Designing a minibinder against dihydrofolate reductase

The target was dihydrofolate reductase from Pseudomonadota.

Target sequence: MEVIMIAAMAQNRVIGNKNDIPWRIKEDFQHFQQHTIGHPIIMGRNTFKSLPGHLKDREYIILTRFPISGYTCFESIKEALDYCHIKNYNKAFLIGGAKVYEEGLKHSDTILLTEIEKPFKGDTYFPEIPKTDWKLTEIVREYSEENDFNYSFNTYIKK

Starting binder sequence: GRSYEITRADVIEYVNELFPDIMKKLGYGDDYDLWMYITELEDGYKVKVYLQYDGKLHEYTLYIPKRR

Here is the predicted structure of the unmutated complex.
């Protein structure tokens, strides 16, 4: 099973500010959709509570000590991944927040990271990616006309 | 009962009630993706909504005032 962290971050590594995403990139949402559809998405409780809307054909797996009725919950990434393995999932996605990404560096095979070439004010950050452990293998550069900044879809593979 | 100021959480709740009802009436049930971006303005919220159904991405822009 491939374990994938998927995220978007600003040039200064910001991923959020007061439970909000400071940028508006349609193509980043489409990138998220295309990768995650049909696969389980693993997230912290705060990310679940601020998750906007509905995402079809994805099993929501919430990391919390206090189970939420009607949802699959575990206390750790390891337990969630063991569950995904038993269910015969091919891929599992870690979708945030910051503590999930930080711990996820130990469990993940791939990082799909949208890197925005503009700094944003924020209070939540993506962890430093250890270059000794991770290789940047793909960069797909894009320009957002609506926002007037550059960004890229970057792929990191565990060495 | 008193003067109400609509919060970001209220905006999320409103969108999460509105669009599922629309999808149900259109006959799609749960067969869609709903995503939103919320920009806070001085007197309200500008909400960009992405709704994926029927093989197409639909976009909507809503303005929700902070006071009623």
């Amino acid at each position: 099973m491939e374990v994938i962290m998927i995220a978007a971050m600003a040039q200064n590594r910001v991923i959020g500010n007061k439970n909000d995403i400071p940028w508006r990139i349609k193509e980043d949402f489409q990138h998220f959709q295309q990768h995650t559809i049909g696969h389980p998405i693993i997230m912290g409780r705060n990310t679940f509570k601020s998750l906007p809307g509905h995402l079809k054909d994805r099993e929501y797996i919430i990391l919390t000590r206090f189970p939420i009725s009607g949802y699959t919950c575990f206390e750790s990434i390891k337990e969630a991944l063991d569950y995904c393995h038993i269910k015969n999932y091919n891929k599992a996605f870690l979708i945030g927040g910051a503590k999930v990404y930080e711990e996820g560096l130990k469990h993940s095979d791939t990082i799909l990271l949208t890197e925005i070439e503009k700094p944003f004010k924020g209070d939540t950050y993506f962890p430093e990616i250890p270059k000794t452990d991770w290789k940047l293998t793909e960069i797909v550069r894009e320009y957002s006309e609506e926002n007037d900044f550059n960004y890229s879809f970057n792929t990191y593979i565990k060495k | 009962g008193r003067s109400y100021e609509i919060t970001r959480a209220d905006v999320i709740e409103y969108v999460n009630e509105l669009f599922p009802d629309i999808m149900k009436k259109l006959g799609y049930g749960d067969d869609y993706d709903l995503w939103m971006y919320i920009t806070e303005l001085e007197d309200g919220y500008k909400v960009k909504v992405y709704l994926q159904y029927d093989g197409k991405l639909h976009e909507y822009t809503l303005y929700i005032p902070k006071r009623r």

All structures and binding outcomes here were computed, and none was measured.

Relative to the starting design, A9L+N16L+K48L made the predicted interaction stronger, and this variant became the running best. In the binder's first helix, A9 had made no steady contact, whereas L9 packed against target S50. L16 traded a hydrogen bond to the backbone of target G53 for packing on the same residue. On the second strand, K48L gave up a salt bridge to target E146. Binder I12 also settled against target P52. Added nonpolar contact plausibly outweighed the lost polar bonds, though no single swap could be credited.

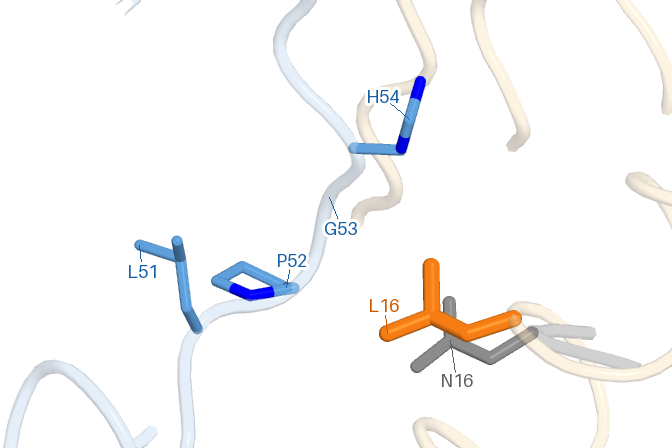
N16L beside target L51, P52, G53 and H54, with the old side chain in gray, the new one in orange and the target's residues in blue. In every panel, a dashed line is a polar contact in that particular model; a bond that most other predictions lack is treated as absent in the text.

Given R8K+L34F, the model expected diminished binding, so the pair was dropped. On the helix, R8 had formed a salt bridge with target D20, which K8 only grazed. On the first strand, F34 kept its backbone hydrogen bond to target H54 and added packing on G53 and H54, but binder L9 and I12 lost their contacts. The bulkier ring may have displaced the helix, although the lysine could also have been responsible.

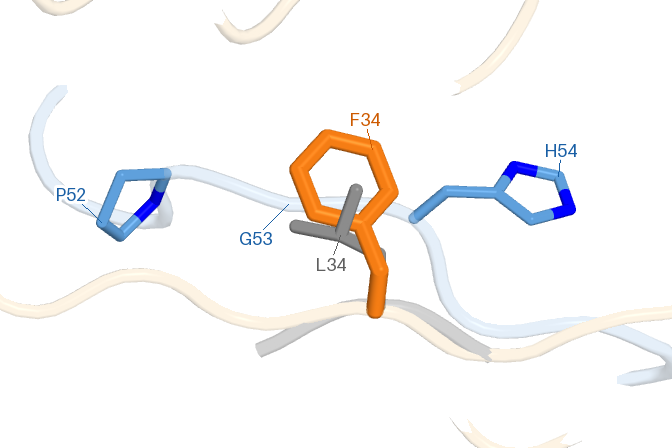
L34F with target P52, G53 and H54.

My read on D33P was a probable large loss in affinity, and it was not kept. D33, on the first strand, had hydrogen-bonded to target Q33 and the backbone of K56, packed against L55 and formed a salt bridge with R58. With proline, the model could not place the binder reliably. Proline can make none of those polar side-chain bonds and also fits poorly in a strand.

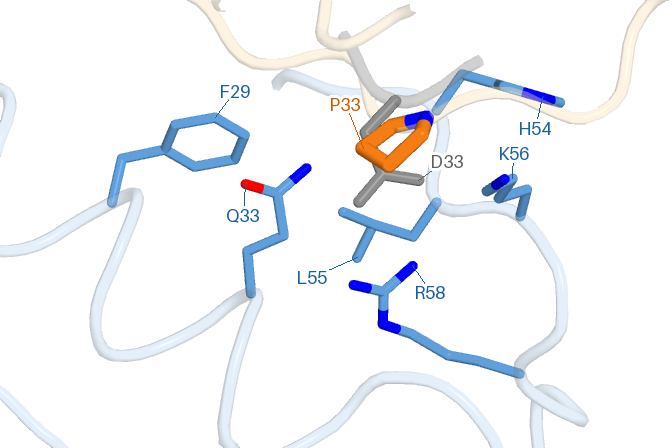
D33P laid onto the earlier design's pose, with target F29, Q33, H54, L55, K56 and R58.

The binder with L9M+D31E+L57R was predicted to bind less avidly than the running best and was set aside. M9 still touched target S50. In the loop before the first strand, D31 had paired with target K56, while the longer E31 lost that salt bridge and lay near the like-charged target D57. On the third strand, L57 had covered target K26, F29 and Q30, but arginine reached only Q30. Poorer charge pairing and thinner packing were both plausible causes.

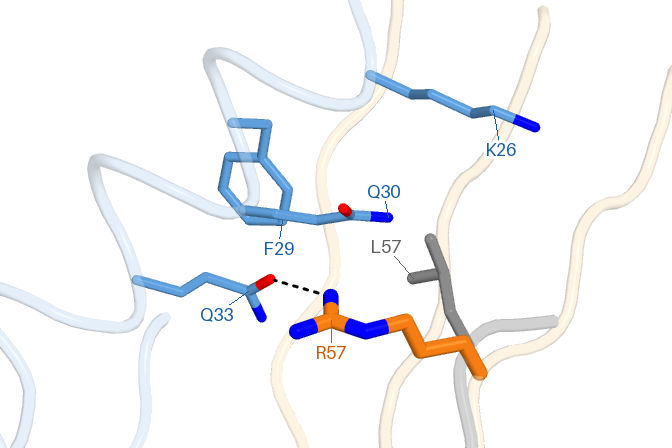
L57R with target K26, F29, Q30 and Q33.

Relative to the running best, W35L+L57A made the modelled interaction much weaker, and neither swap was retained. From the first strand, W35 had spanned target F29, L51, P52, G53 and L55, whereas leucine reached only F29 and L55. A57 scarcely met target Q30, and the binder's helix lost its hold on target D20 and S50. Shrinking both side chains probably left this largely hydrophobic surface underfilled.

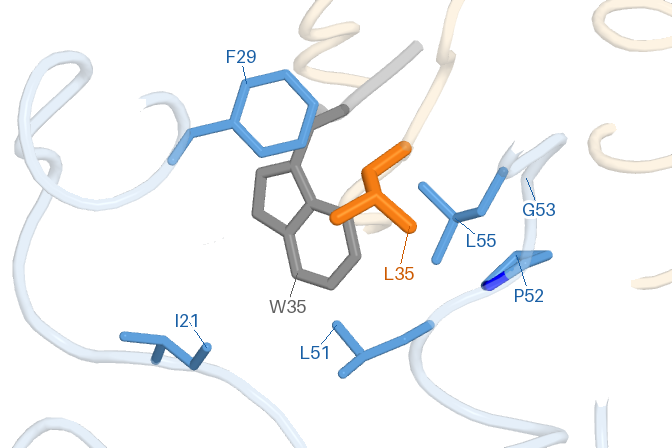
W35L with target I21, F29, L51, P52, G53 and L55.

Given Q52S+P65D, the model expected improved binding, making this the new running best. On the second strand, Q52 had simply rested against target Q33, while serine hydrogen-bonded to it. Position 65, on the third strand, made no steady target contact before or after. The new bond may have helped, but so might removing a proline from a strand.

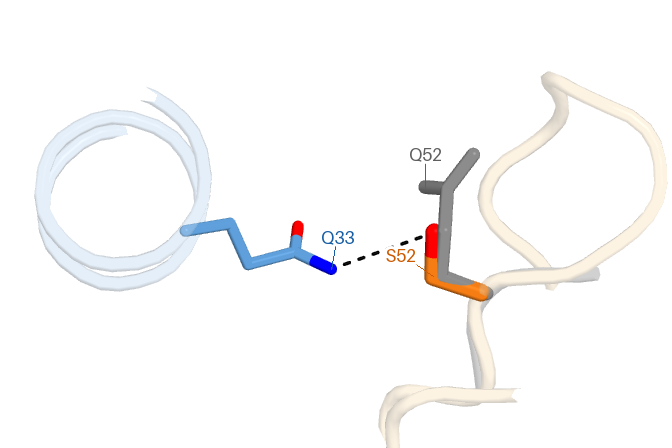
Q52S with target Q33.

I read Y32E+L57E as a probable steep loss in affinity, and the running best stood. The binder's loop residue Y32 had packed against target H54 and bonded to it through the backbone, while L57 had lain across target K26, F29 and Q30. The variant had no dependable docked structure. Replacing two packing side chains with carboxylates likely cost nonpolar contact and added a penalty for shedding water.

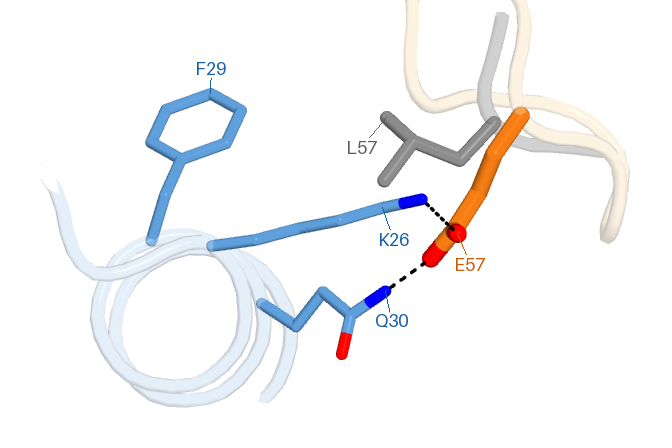
L57E with target K26, F29 and Q30.

With K46E+Y50L, the binder was expected to bind more avidly than the running best, which it replaced. Both swaps lay on the second strand. K46 had made no steady contact, but E46 formed a salt bridge and a backbone hydrogen bond with target R24. L50 preserved the tyrosine's packing on target K26 and F29, and binder Y37 gained contacts with target I25. Putting an acid beside the arginine was an appealing explanation, though it was never tested alone.

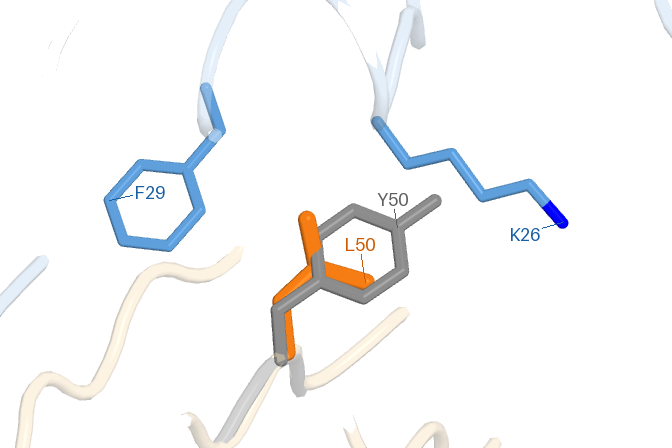
Y50L with target K26 and F29.

Relative to the running best, P20R strengthened the predicted interaction and was carried forward. Neither residue at this position in the first helix touched the target steadily. Elsewhere, binder D30 gained packing on target H54 and binder L57 lost it on target F29. These shifts did not clearly explain the gain; removing proline may have steadied the helix.

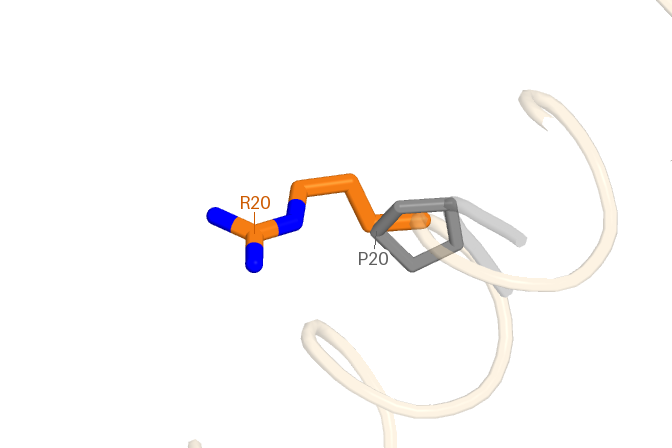
P20R, with no target residue close enough to be drawn.

Given L34R, the model expected sharply diminished binding, so leucine stayed. Arginine kept the backbone hydrogen bond to target H54 and even added packing there, but binder I12 came away from target P52. Since the leucine had been engaging the target only through its backbone, I inferred that its side chain helped position the binder's own helix. The same I12 contact had vanished in the variant carrying L34F.

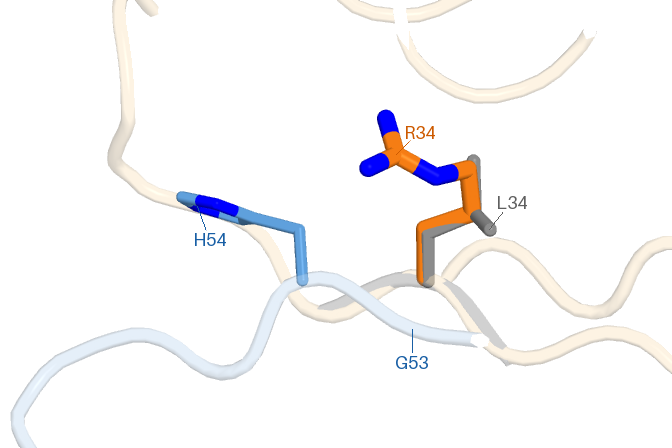
L34R with target G53 and H54.

My read on L34K+W35V+L50I was that affinity probably fell a long way, and all three were discarded. No reliable binding arrangement emerged. The swaps put a charge at binder position 34, removed the large ring that covered target I21, F29 and L51 through G53, and changed the side-chain branching next to target K26 and F29. Their effects could not be separated, although L34R had already shown that position 34 was sensitive.

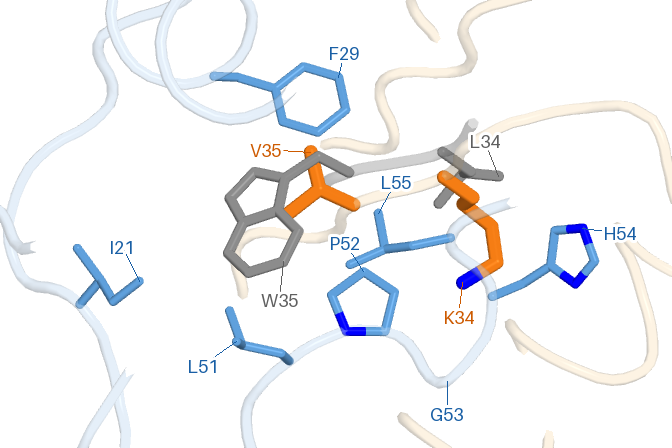
W35V and L34K with target I21, F29, L51, P52, G53, H54 and L55.

The binder with L50K+L57I was predicted to bind far less avidly than the running best and went no further. K50 still lay against target K26 and F29, and I57 still met Q30. However, binder Y37 lost its packing on target W23 and I25 and its backbone bond to R24. A positive charge beside target K26 may have pushed this side of the interface apart, though the isoleucine could have contributed.

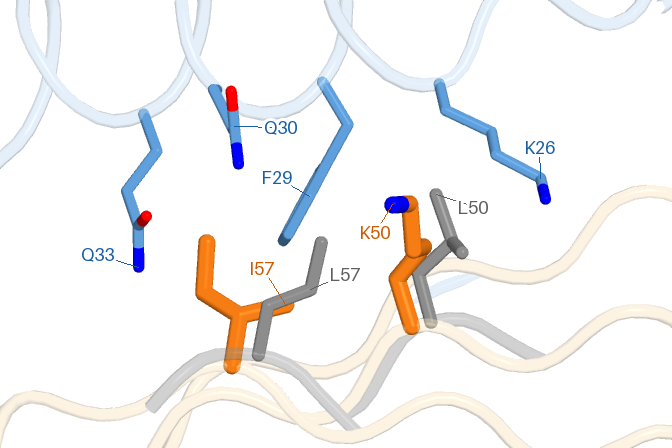
L50K and L57I with target K26, F29, Q30 and Q33.

Relative to the running best, L9I left the computed interaction about as strong, and leucine was retained. Both isomers packed against target S50, suggesting that this helix position was not particular about branching.

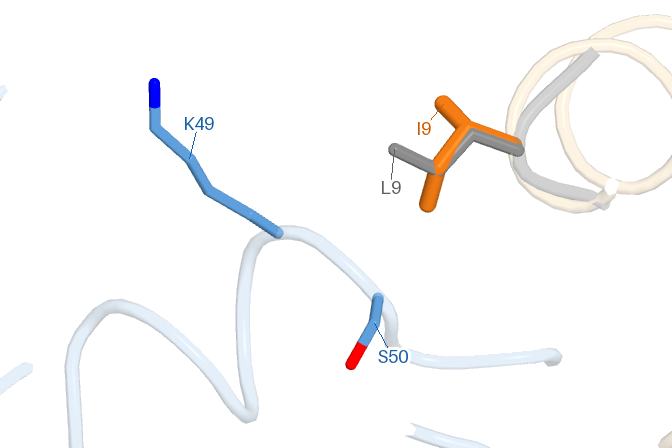
L9I with target K49 and S50.

Given R8Y+Y32Q+M36H, the model expected greatly diminished binding, and the variant was dropped. It could not be docked with confidence. R8 had bonded to target D20 and the backbone of N19, Y32 had rested on target H54, and M36 on the first strand had packed against target P52 and paired with its backbone. Losing a salt bridge while making two packing residues more polar probably removed too much at once.

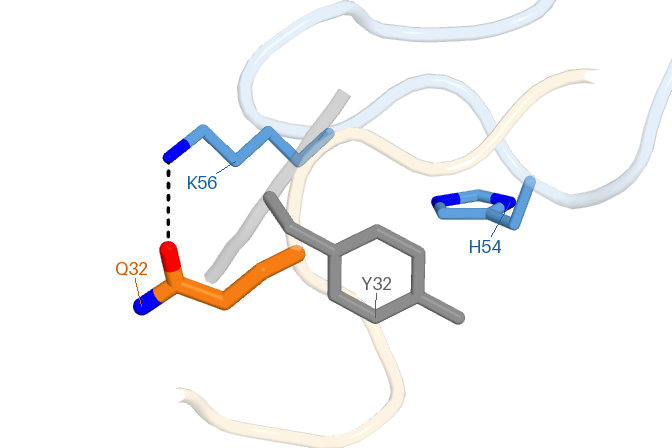
Y32Q with target H54 and K56.

I read R8K+L34N+E59A as a probable heavy loss in affinity, so it was not adopted. This time K8 reproduced the arginine's contacts with target N19 and D20, and N34 added a hydrogen bond to the backbone of target H54. On the third strand, E59A removed a salt bridge to target K26, and binder Y37 also lost its backbone bond to target R24. The missing acid and the polar residue at position 34 were the likelier culprits.

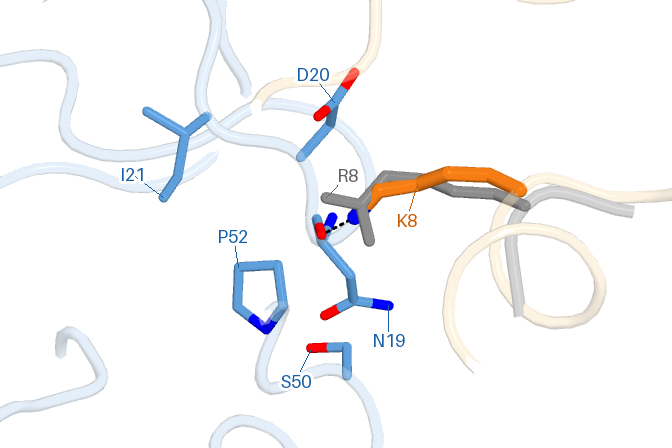
R8K with target N19, D20, I21, S50 and P52.

With S52T, the binder was expected to bind about as avidly as the running best, and serine stayed. Threonine kept the hydrogen bond to target Q33, while binder L57 lost its packing on target Q30. Either small hydroxyl side chain appeared to serve.

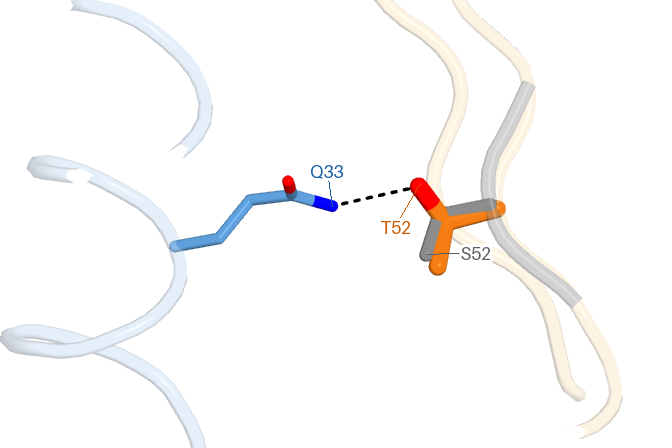
S52T with target Q33.

The best design overall was the variant that added P20R. It carried A9L+N16L+P20R+K46E+K48L+Y50L+Q52S+P65D and was predicted to bind far better than the start, with a confidently modelled interface.

Final binder sequence: GRSYEITRLDVIEYVLELFRDIMKKLGYGDDYDLWMYITELEDGYEVLVLLSYDGKLHEYTLYIDKRR

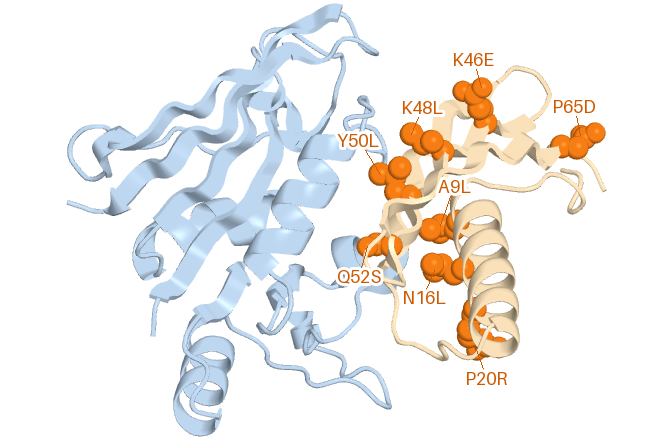
The whole final complex, with the target in pale blue, the binder in pale orange and the side chains that differ from the start as orange spheres.

The predictions favored a binder whose first strand ran along target P52 to H54, held by backbone bonds from L34 and M36. On that strand they favored aspartate at 33 for target Q33, K56 and R58, and a large aromatic at 35 for the hydrophobic patch around target F29 and L51, with Y37 covering target W23 to I25. Aliphatic residues at binder positions 9, 12 and 16 suited target S50, P52 and G53, while leucines at 50 and 57 suited the target helix bearing K26, F29 and Q30. Around this core, the favored designs paired binder R8 with target D20, and binder D31, E46 and E59 with target K56, R24 and K26, respectively. They also kept binder Y32 against target H54 and a small hydroxyl at 52 for target Q33.

The clearest things to avoid, each tested alone, were proline at binder position 33 or 20 and arginine at 34, where every variant lacking leucine fared worse. On the weaker evidence of combined swaps, the predictions also disfavored shrinking W35, replacing Y32 with a polar side chain, putting lysine at 50 or a charge at 57, and giving up the peripheral salt bridges of the final design.